# Designing a minibinder for a DUF2251 domain-containing protein

The target is a DUF2251 domain-containing protein from Bacteroidota.

Target sequence: MKMYIYEEEIFYPGKDIFIDSTADNENAVVFEDNEETGYFYAVERSDGLEILDALHIYNVKNIVDKDKPSTLKILWSEDESIALLSINDYYHAHFDFKSKAGYCRTGFPENGSWAKVKERELTDDLLESISKK

Starting binder sequence: ELVIVAAEDEEDFRELFDEDGGKSFRFAARIISRLSGEPDGEIEALFVRRIPDPDGETYEARFRYNGRTFALLLDAERKRIIGLREL

Computed backbone of the complex, before any changes:
Amino acid sequence: MKMYIYEEEIFYPGKDIFIDSTADNENAVVFEDNEETGYFYAVERSDGLEILDALHIYNVKNIVDKDKPSTLKILWSEDESIALLSINDYYHAHFDFKSKAGYCRTGFPENGSWAKVKERELTDDLLESISKK
Amino acid sequence: ELVIVAAEDEEDFRELFDEDGGKSFRFAARIISRLSGEPDGEIEALFVRRIPDPDGETYEARFRYNGRTFALLLDAERKRIIGLREL
């Protein structure tokens, strides 16, 4: 599956930042760094607005080299049903709006809107299965 | 710009709100404005209540923003948004 870069931004972890990406359908995603944590959110914009899922990306206190700029990318599949978050060319999170599932490297949080299974860890095997096309 | 209306857990609501520093409500406002193409507005807090949850401190906060009503679900222990839904 081909993935297309919709957003590419330079940022510094720990600085208040808000980066959104809106698909042509009702799907959207948001990355927020609130100076303490980095989170990636799945959002629906249909008859109203709803946060569908939230994925932990990092705790700012654990980031090495916060003083150096980082590159964030948000990618979408051609049908805009899958979104990926990349930081410094490393994939951190994946939302699948069709299967209603979110995965991230920390696997946190296990409970939440789309957290219906206990294992939400993004693995290289999962990424390989997405990128096969 | 936040207006707090009566809450069932009076002191817990104010402590949660003060400790959060309004970050969760400010983020919710950003999502609403940015993804709806609407100007920045004021958050009117309607009420907050504790959700029965044997495993944590989960709260539902309802507020108005630009004439729209939302329910925000918060994990108070981790200071994170669980969900947001327009009513």

All structures and binding outcomes here come from computation, and none has been measured.

Trial 1. We swap Leu84 to Trp in the binder's fifth strand. Predicted affinity is far lower. Leu84 rests against the target's Ile51, and their backbones are hydrogen-bonded, as in paired strands. With Trp, no reliable bound arrangement emerges, so we can only infer that its large, rigid rings fit this spot poorly. The starting design remains the running best.

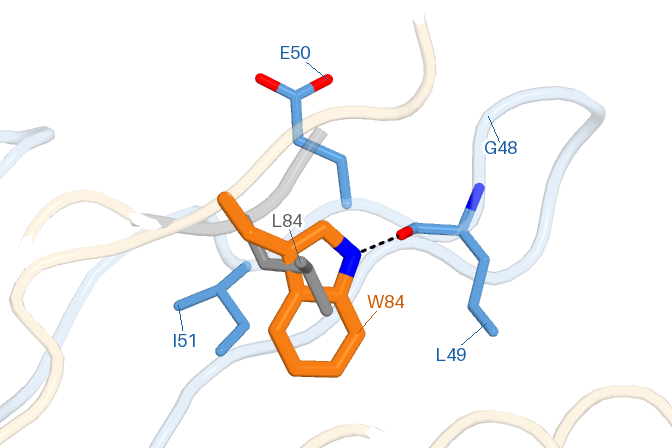
Leu84 to Trp near the target's Leu49 and Ile51, with the old side chain in gray, the new one in orange and target residues in blue. These views use one predicted model apiece and draw its polar contacts as dashes; the text goes by what most predictions agree on, which may be fewer bonds.

Trial 2. We swap Phe27 to Tyr in the binder's second helix. The modelled interaction gets much weaker. Phe27 lies against the target's Phe18, Val30, Glu32 and Tyr41, whereas Tyr leaves that patch for the target's loop residue Asn34. The binder's Lys23 also loses its hydrogen bond to the Asn34 backbone. Probably the added hydroxyl is hard to accommodate on this largely nonpolar surface, so Phe stays.

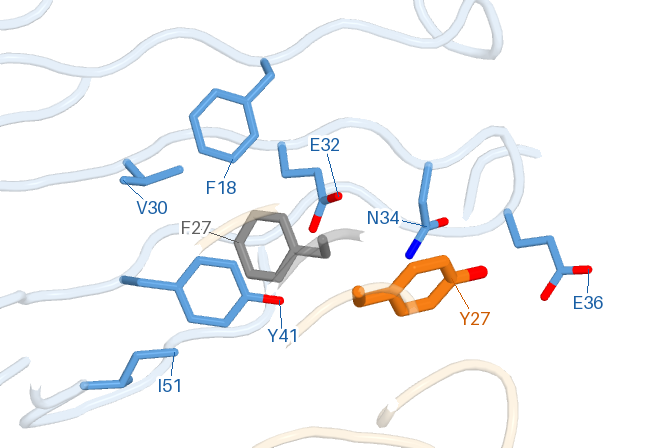
Phe27 to Tyr, with the target's Phe18, Val30, Glu32, Asn34 and Tyr41.

Trial 3. One turn along the helix, we swap Ile31 to Phe. This design is predicted to bind more tightly. Ile31 touches the target's Phe18, Leu49 and Ile51, and Phe keeps these while reaching Val30 and Val43. Nearby, the binder's Phe27 gains contact with the target's Ile51, and its Arg30 forms a salt bridge with the target's Glu32. The broader ring seems to cover hydrophobic surface that Ile leaves unused. This becomes the running best.

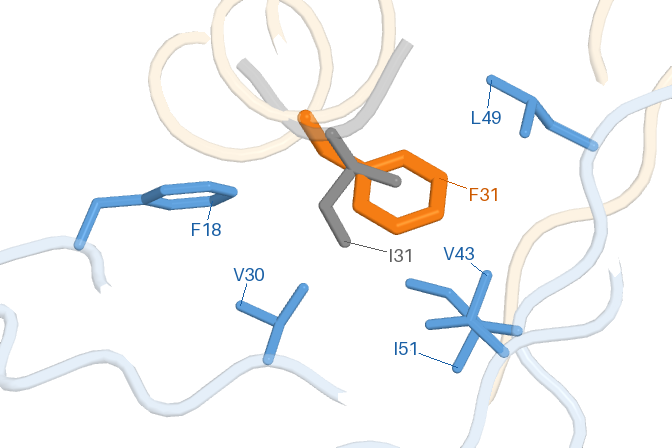
Ile31 to Phe among the target's Phe18, Val30, Val43, Leu49 and Ile51.

Trial 4. In the same helix, we swap Phe27 to Ile and Arg30 to Phe. The predicted effect is strongly negative. We give up the ring at the binder's position 27, along with Arg30's salt bridges to the target's Asp16 and Glu32 and its contact with Phe18. No dependable model of the complex results. Either loss could matter, and we cannot separate them. Neither swap is kept.

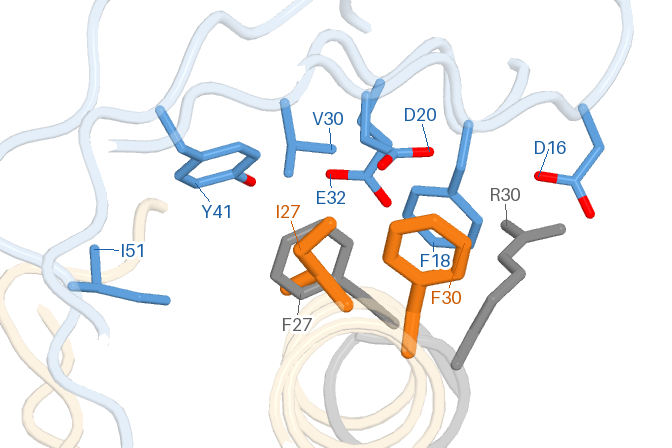
Phe27 to Ile and Arg30 to Phe, with the target's Asp16, Phe18, Val30 and Glu32.

Trial 5. In the binder's fifth strand, we swap Lys79 to His and Ile81 to Thr. Predicted affinity is higher. Lys79 has no consistent partner, but His sits against the target's Glu36, hydrogen-bonds to it, and uses its backbone to bond with Asn34. Ile81 only grazes the target's Tyr41 and Ala54, while Thr settles against Tyr41 and makes a backbone hydrogen bond to it. Compact polar residues may suit this polar edge, though we cannot divide the credit. Both swaps join Phe31 in the running best.

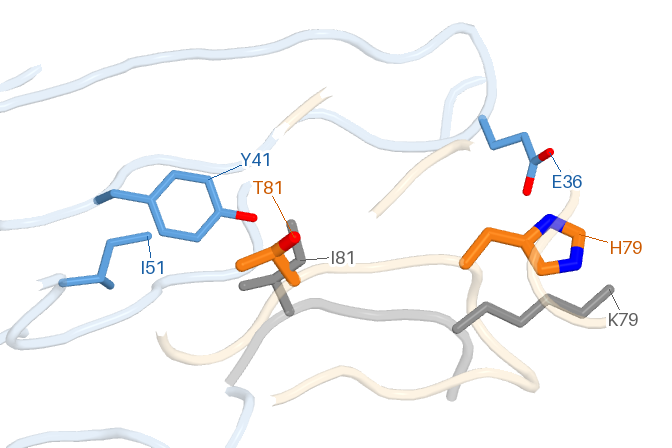
Lys79 to His and Ile81 to Thr, with the target's Glu36, Tyr41 and Ile51.

Trial 6. Back on the helix, we swap Phe31 to Tyr. The design is predicted to bind much more weakly. Tyr keeps the same hydrophobic neighbours and even hydrogen-bonds to the backbone of the target's Leu49. However, the binder's Leu35 loses the target's Phe18 and Leu49, and the binder's Arg30 loses its salt bridge with Glu32. Making room for the hydroxyl may shift the helix, at a cost the new bond cannot repay. We keep Phe31.

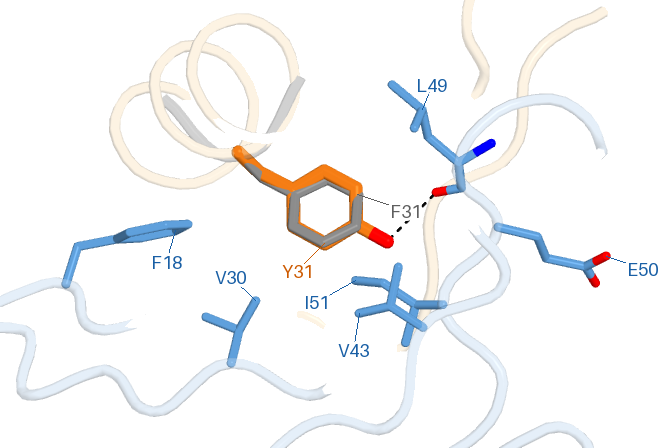
Phe31 to Tyr, with the target's Phe18, Val30, Val43, Leu49 and Ile51.

Trial 7. We swap the binder's Phe27 to Tyr, this time in the current running best. Predicted affinity is far lower. The ring again abandons the patch around the target's Phe18 and Val30 for Asn34, now also hydrogen-bonding to Glu36. The binder's Lys23 loses its hold on the target's Asn34 and Glu35. The same displacement in two backgrounds suggests that this site favors a ring without a polar tip. Phe27 stays.

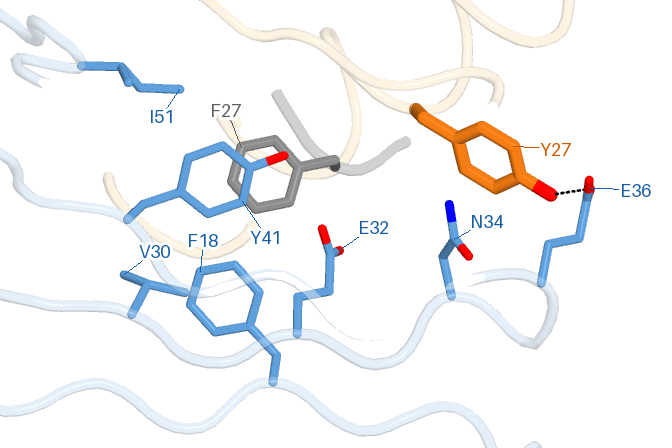
Phe27 to Tyr, with the target's Phe18, Val30, Asn34, Glu36 and Tyr41.

Trial 8. We swap Arg80 to Phe in the binder's fifth strand. The modelled interaction gets weaker. In the running best, Arg80 makes a salt bridge with the target's Glu32 and hydrogen bonds to Thr37, Tyr41 and the backbones of Glu32 and Thr37. Phe leans on the target's Tyr39, Phe108 and Pro109, but its side chain can supply none of those polar bonds. The new packing apparently cannot replace that network, and we retain Arg.

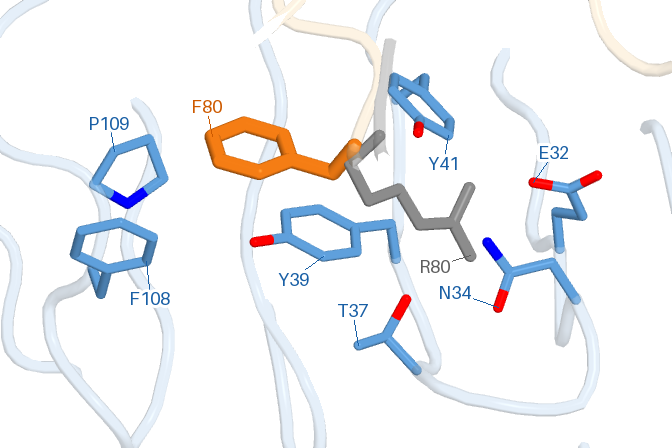
Arg80 to Phe, with the target's Glu32, Thr37, Tyr39, Tyr41 and Phe108.

Trial 9. In the binder's fourth strand, we swap Phe70 to Tyr. Predicted affinity is essentially unchanged. Phe70 only brushes the target's Leu49, and Tyr makes no lasting contact with the target. The hydroxyl that is so costly at positions 27 and 31 is tolerated here, presumably because this residue is peripheral to the interface. The running best stands.

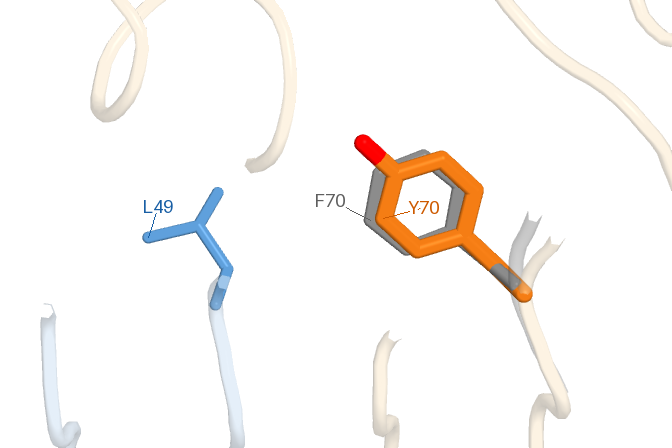
Phe70 to Tyr near the target's Leu49.

Trial 10. We swap Thr81 to Leu in the binder's fifth strand. The predicted effect is negative. Leu touches the target's Tyr41 and Ile51, but the backbone hydrogen bond to Tyr41 disappears. The binder's His79 also loses its bond to the target's Asn34, and Lys23 its salt bridge with Glu35. A larger nonpolar side chain may seat this strand less well, so Thr remains.

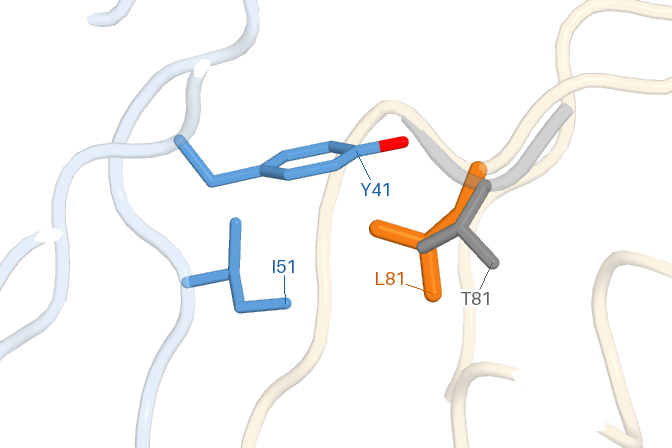
Thr81 to Leu beside the target's Tyr41 and Ile51.

Trial 11. On the binder's second helix, we swap Arg34 to Val. The modelled interaction stays about as strong. Both side chains lie against the target's Phe18. The salt bridge that Arg34 makes with the target's Asp20 in the starting design is already absent from the running best, so a small nonpolar side chain seems able to do the remaining job. With no clear gain, we keep Arg.

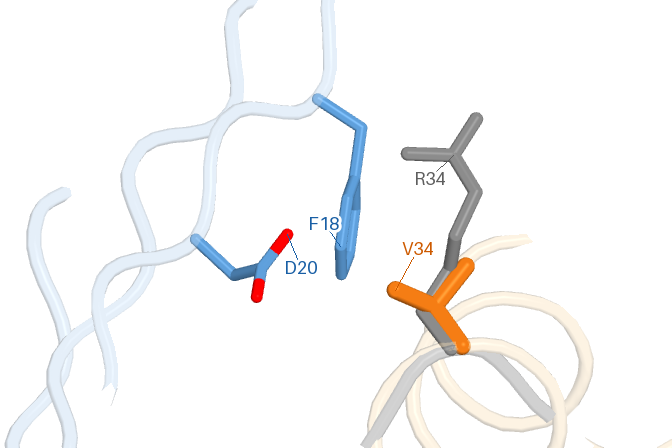
Arg34 to Val, with the target's Phe18 and Asp20.

Trial 12. We swap Leu84 to Lys in the binder's fifth strand. The design is predicted to bind far more weakly. Both the packing and the backbone pairing with the target's Ile51 vanish, and Lys instead lies against Leu49 and hydrogen-bonds to its backbone. Taken with the Trp result, this suggests that the strand pairing relies on a nonpolar side chain of moderate size. Leu84 stays.

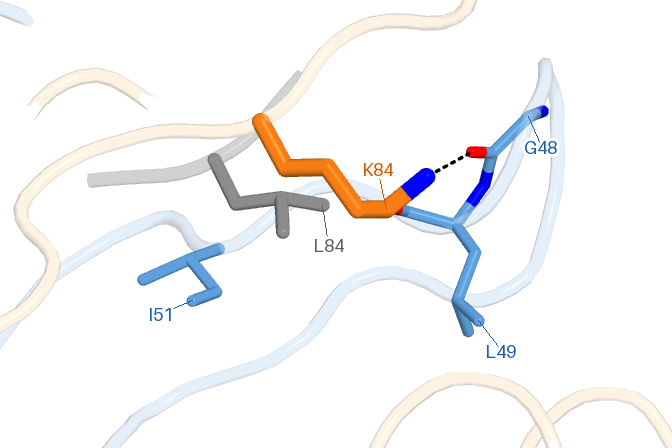
Leu84 to Lys, with the target's Gly48, Leu49 and Ile51.

Trial 13. We swap Leu35 to Gln on the binder's second helix. Predicted affinity is much lower. Leu35 fits against the target's Phe18, Asp20, Arg45 and Leu49, and Gln retains only Leu49. The binder's Phe27 also loses contact with the target's Val30. Despite the charged neighbours, this position appears to work through nonpolar packing, for which an amide is a poor substitute. We leave Leu in place.

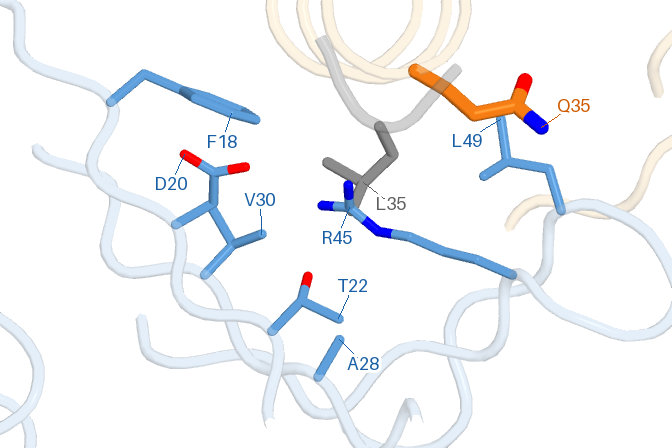
Leu35 to Gln, with the target's Phe18, Asp20, Arg45 and Leu49.

Trial 14. In the binder's fifth strand, we swap His79 to Lys and Arg85 to Lys. The modelled interaction gets weaker. Position 85 still rests on the target's Glu50, but Lys79 only skims Asn34 and Glu36, without the hydrogen bonds that His makes. That points toward position 79, although the paired swaps leave it unproven. The running best keeps His79 and Arg85.

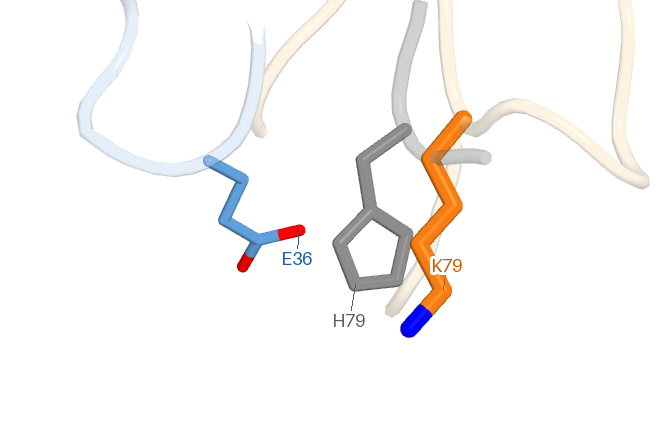
His79 to Lys beside the target's Glu36.

Trial 15. We swap Arg78 to Met in the binder loop before the fifth strand. The predicted effect is neutral. Met lies against the target's Phe108 just as Arg does, which suggests that this contact does not need a positive charge. The swap is not carried forward.

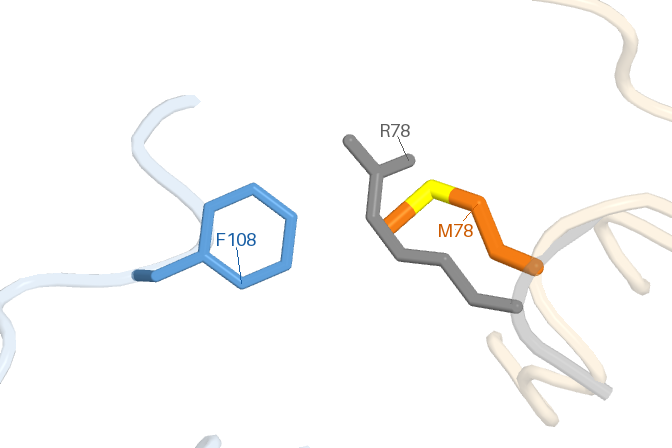
Arg78 to Met beside the target's Phe108.

Trial 16. We swap Leu46 to Thr in the binder's second strand and Thr81 to Leu in its fifth. Predicted affinity is lower. Neither residue at position 46 regularly meets the target. Leu81 keeps the backbone hydrogen bond to the target's Tyr41 this time, but packs against Ile51 instead, and the binder's Phe27 loses its own contact there. Leu81 is unfavorable alone too, making it the likelier cause, though a lost hydrogen bond cannot explain both results. We keep neither swap.

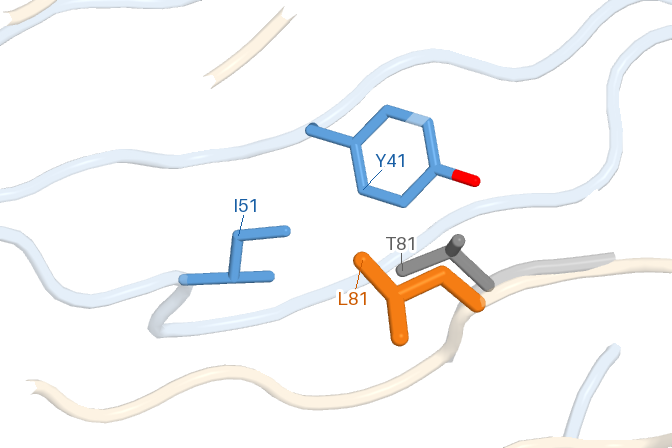
Thr81 to Leu, with the target's Tyr41 and Ile51.

Trial 17. We swap Arg78 to Lys in the binder's loop. The design is predicted to bind about as tightly as before. Lys gives up the target's Phe108 and only just reaches Glu36 and Tyr39, while the binder's Lys23 gains a salt bridge with Glu36. Since Arg, Met and Lys fare alike, the Phe108 contact seems dispensable. Arg78 stays.

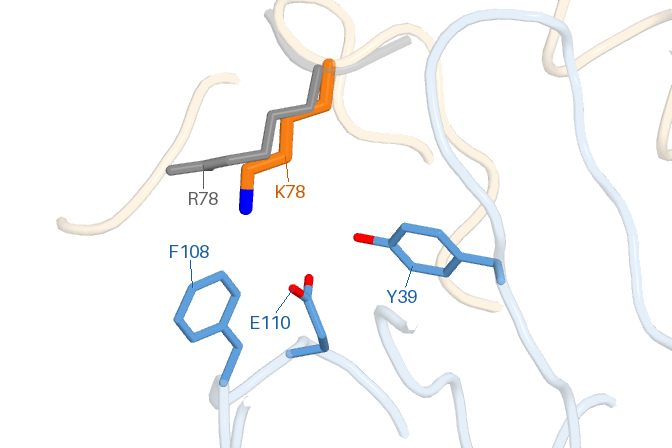
Arg78 to Lys, with the target's Tyr39, Phe108 and Glu110.

The best design overall comes from trial 5 and carries Ile31 to Phe, Lys79 to His and Ile81 to Thr. It is predicted to bind far more tightly than the starting design, and its interface is modelled with confidence.

Final binder sequence: ELVIVAAEDEEDFRELFDEDGGKSFRFAARFISRLSGEPDGEIEALFVRRIPDPDGETYEARFRYNGRTFALLLDAERHRTIGLREL

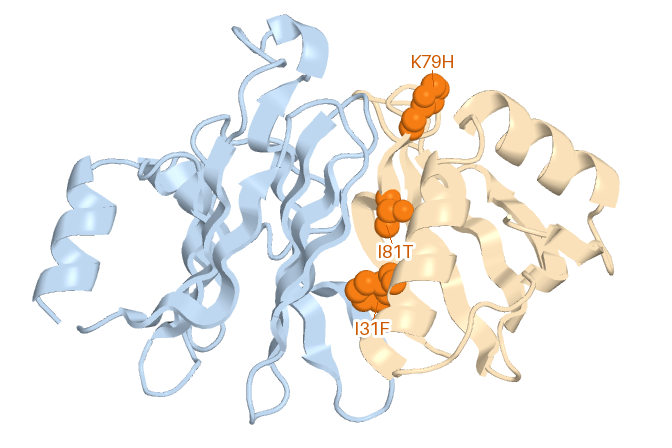
The final complex, with the target in pale blue, the binder in pale orange and the side chains that differ from the start as orange spheres.

So what does this target want? The predictions favor nonpolar cover for the strand surface formed by its Phe18, Val30, Val43, Leu49 and Ile51. The binder's helix supplies this with Phe27, Phe31 and Leu35. Alongside, the binder's Leu84 and Glu86 pair backbones with the target's Ile51 and Leu49, and position 84 does best with a medium-sized aliphatic side chain.

Around the target's acidic stretch from Glu32 to Glu36 and the nearby Tyr41, the predictions favor polar partners: Arg80 for its hydrogen-bond network, with His79 and the compact Thr81 beside it. The binder's Lys23 and Arg30 add salt bridges, though neither is tested alone. Binder positions 34, 70 and 78 tolerate the swaps tried.

The predictions argue against Tyr at binder positions 27 and 31, Gln at 35, Phe at 80, Leu at 81, and Trp or Lys at 84. Above all, they favor keeping the hydrophobic patch snugly covered, even when a polar side chain there offers a new hydrogen bond.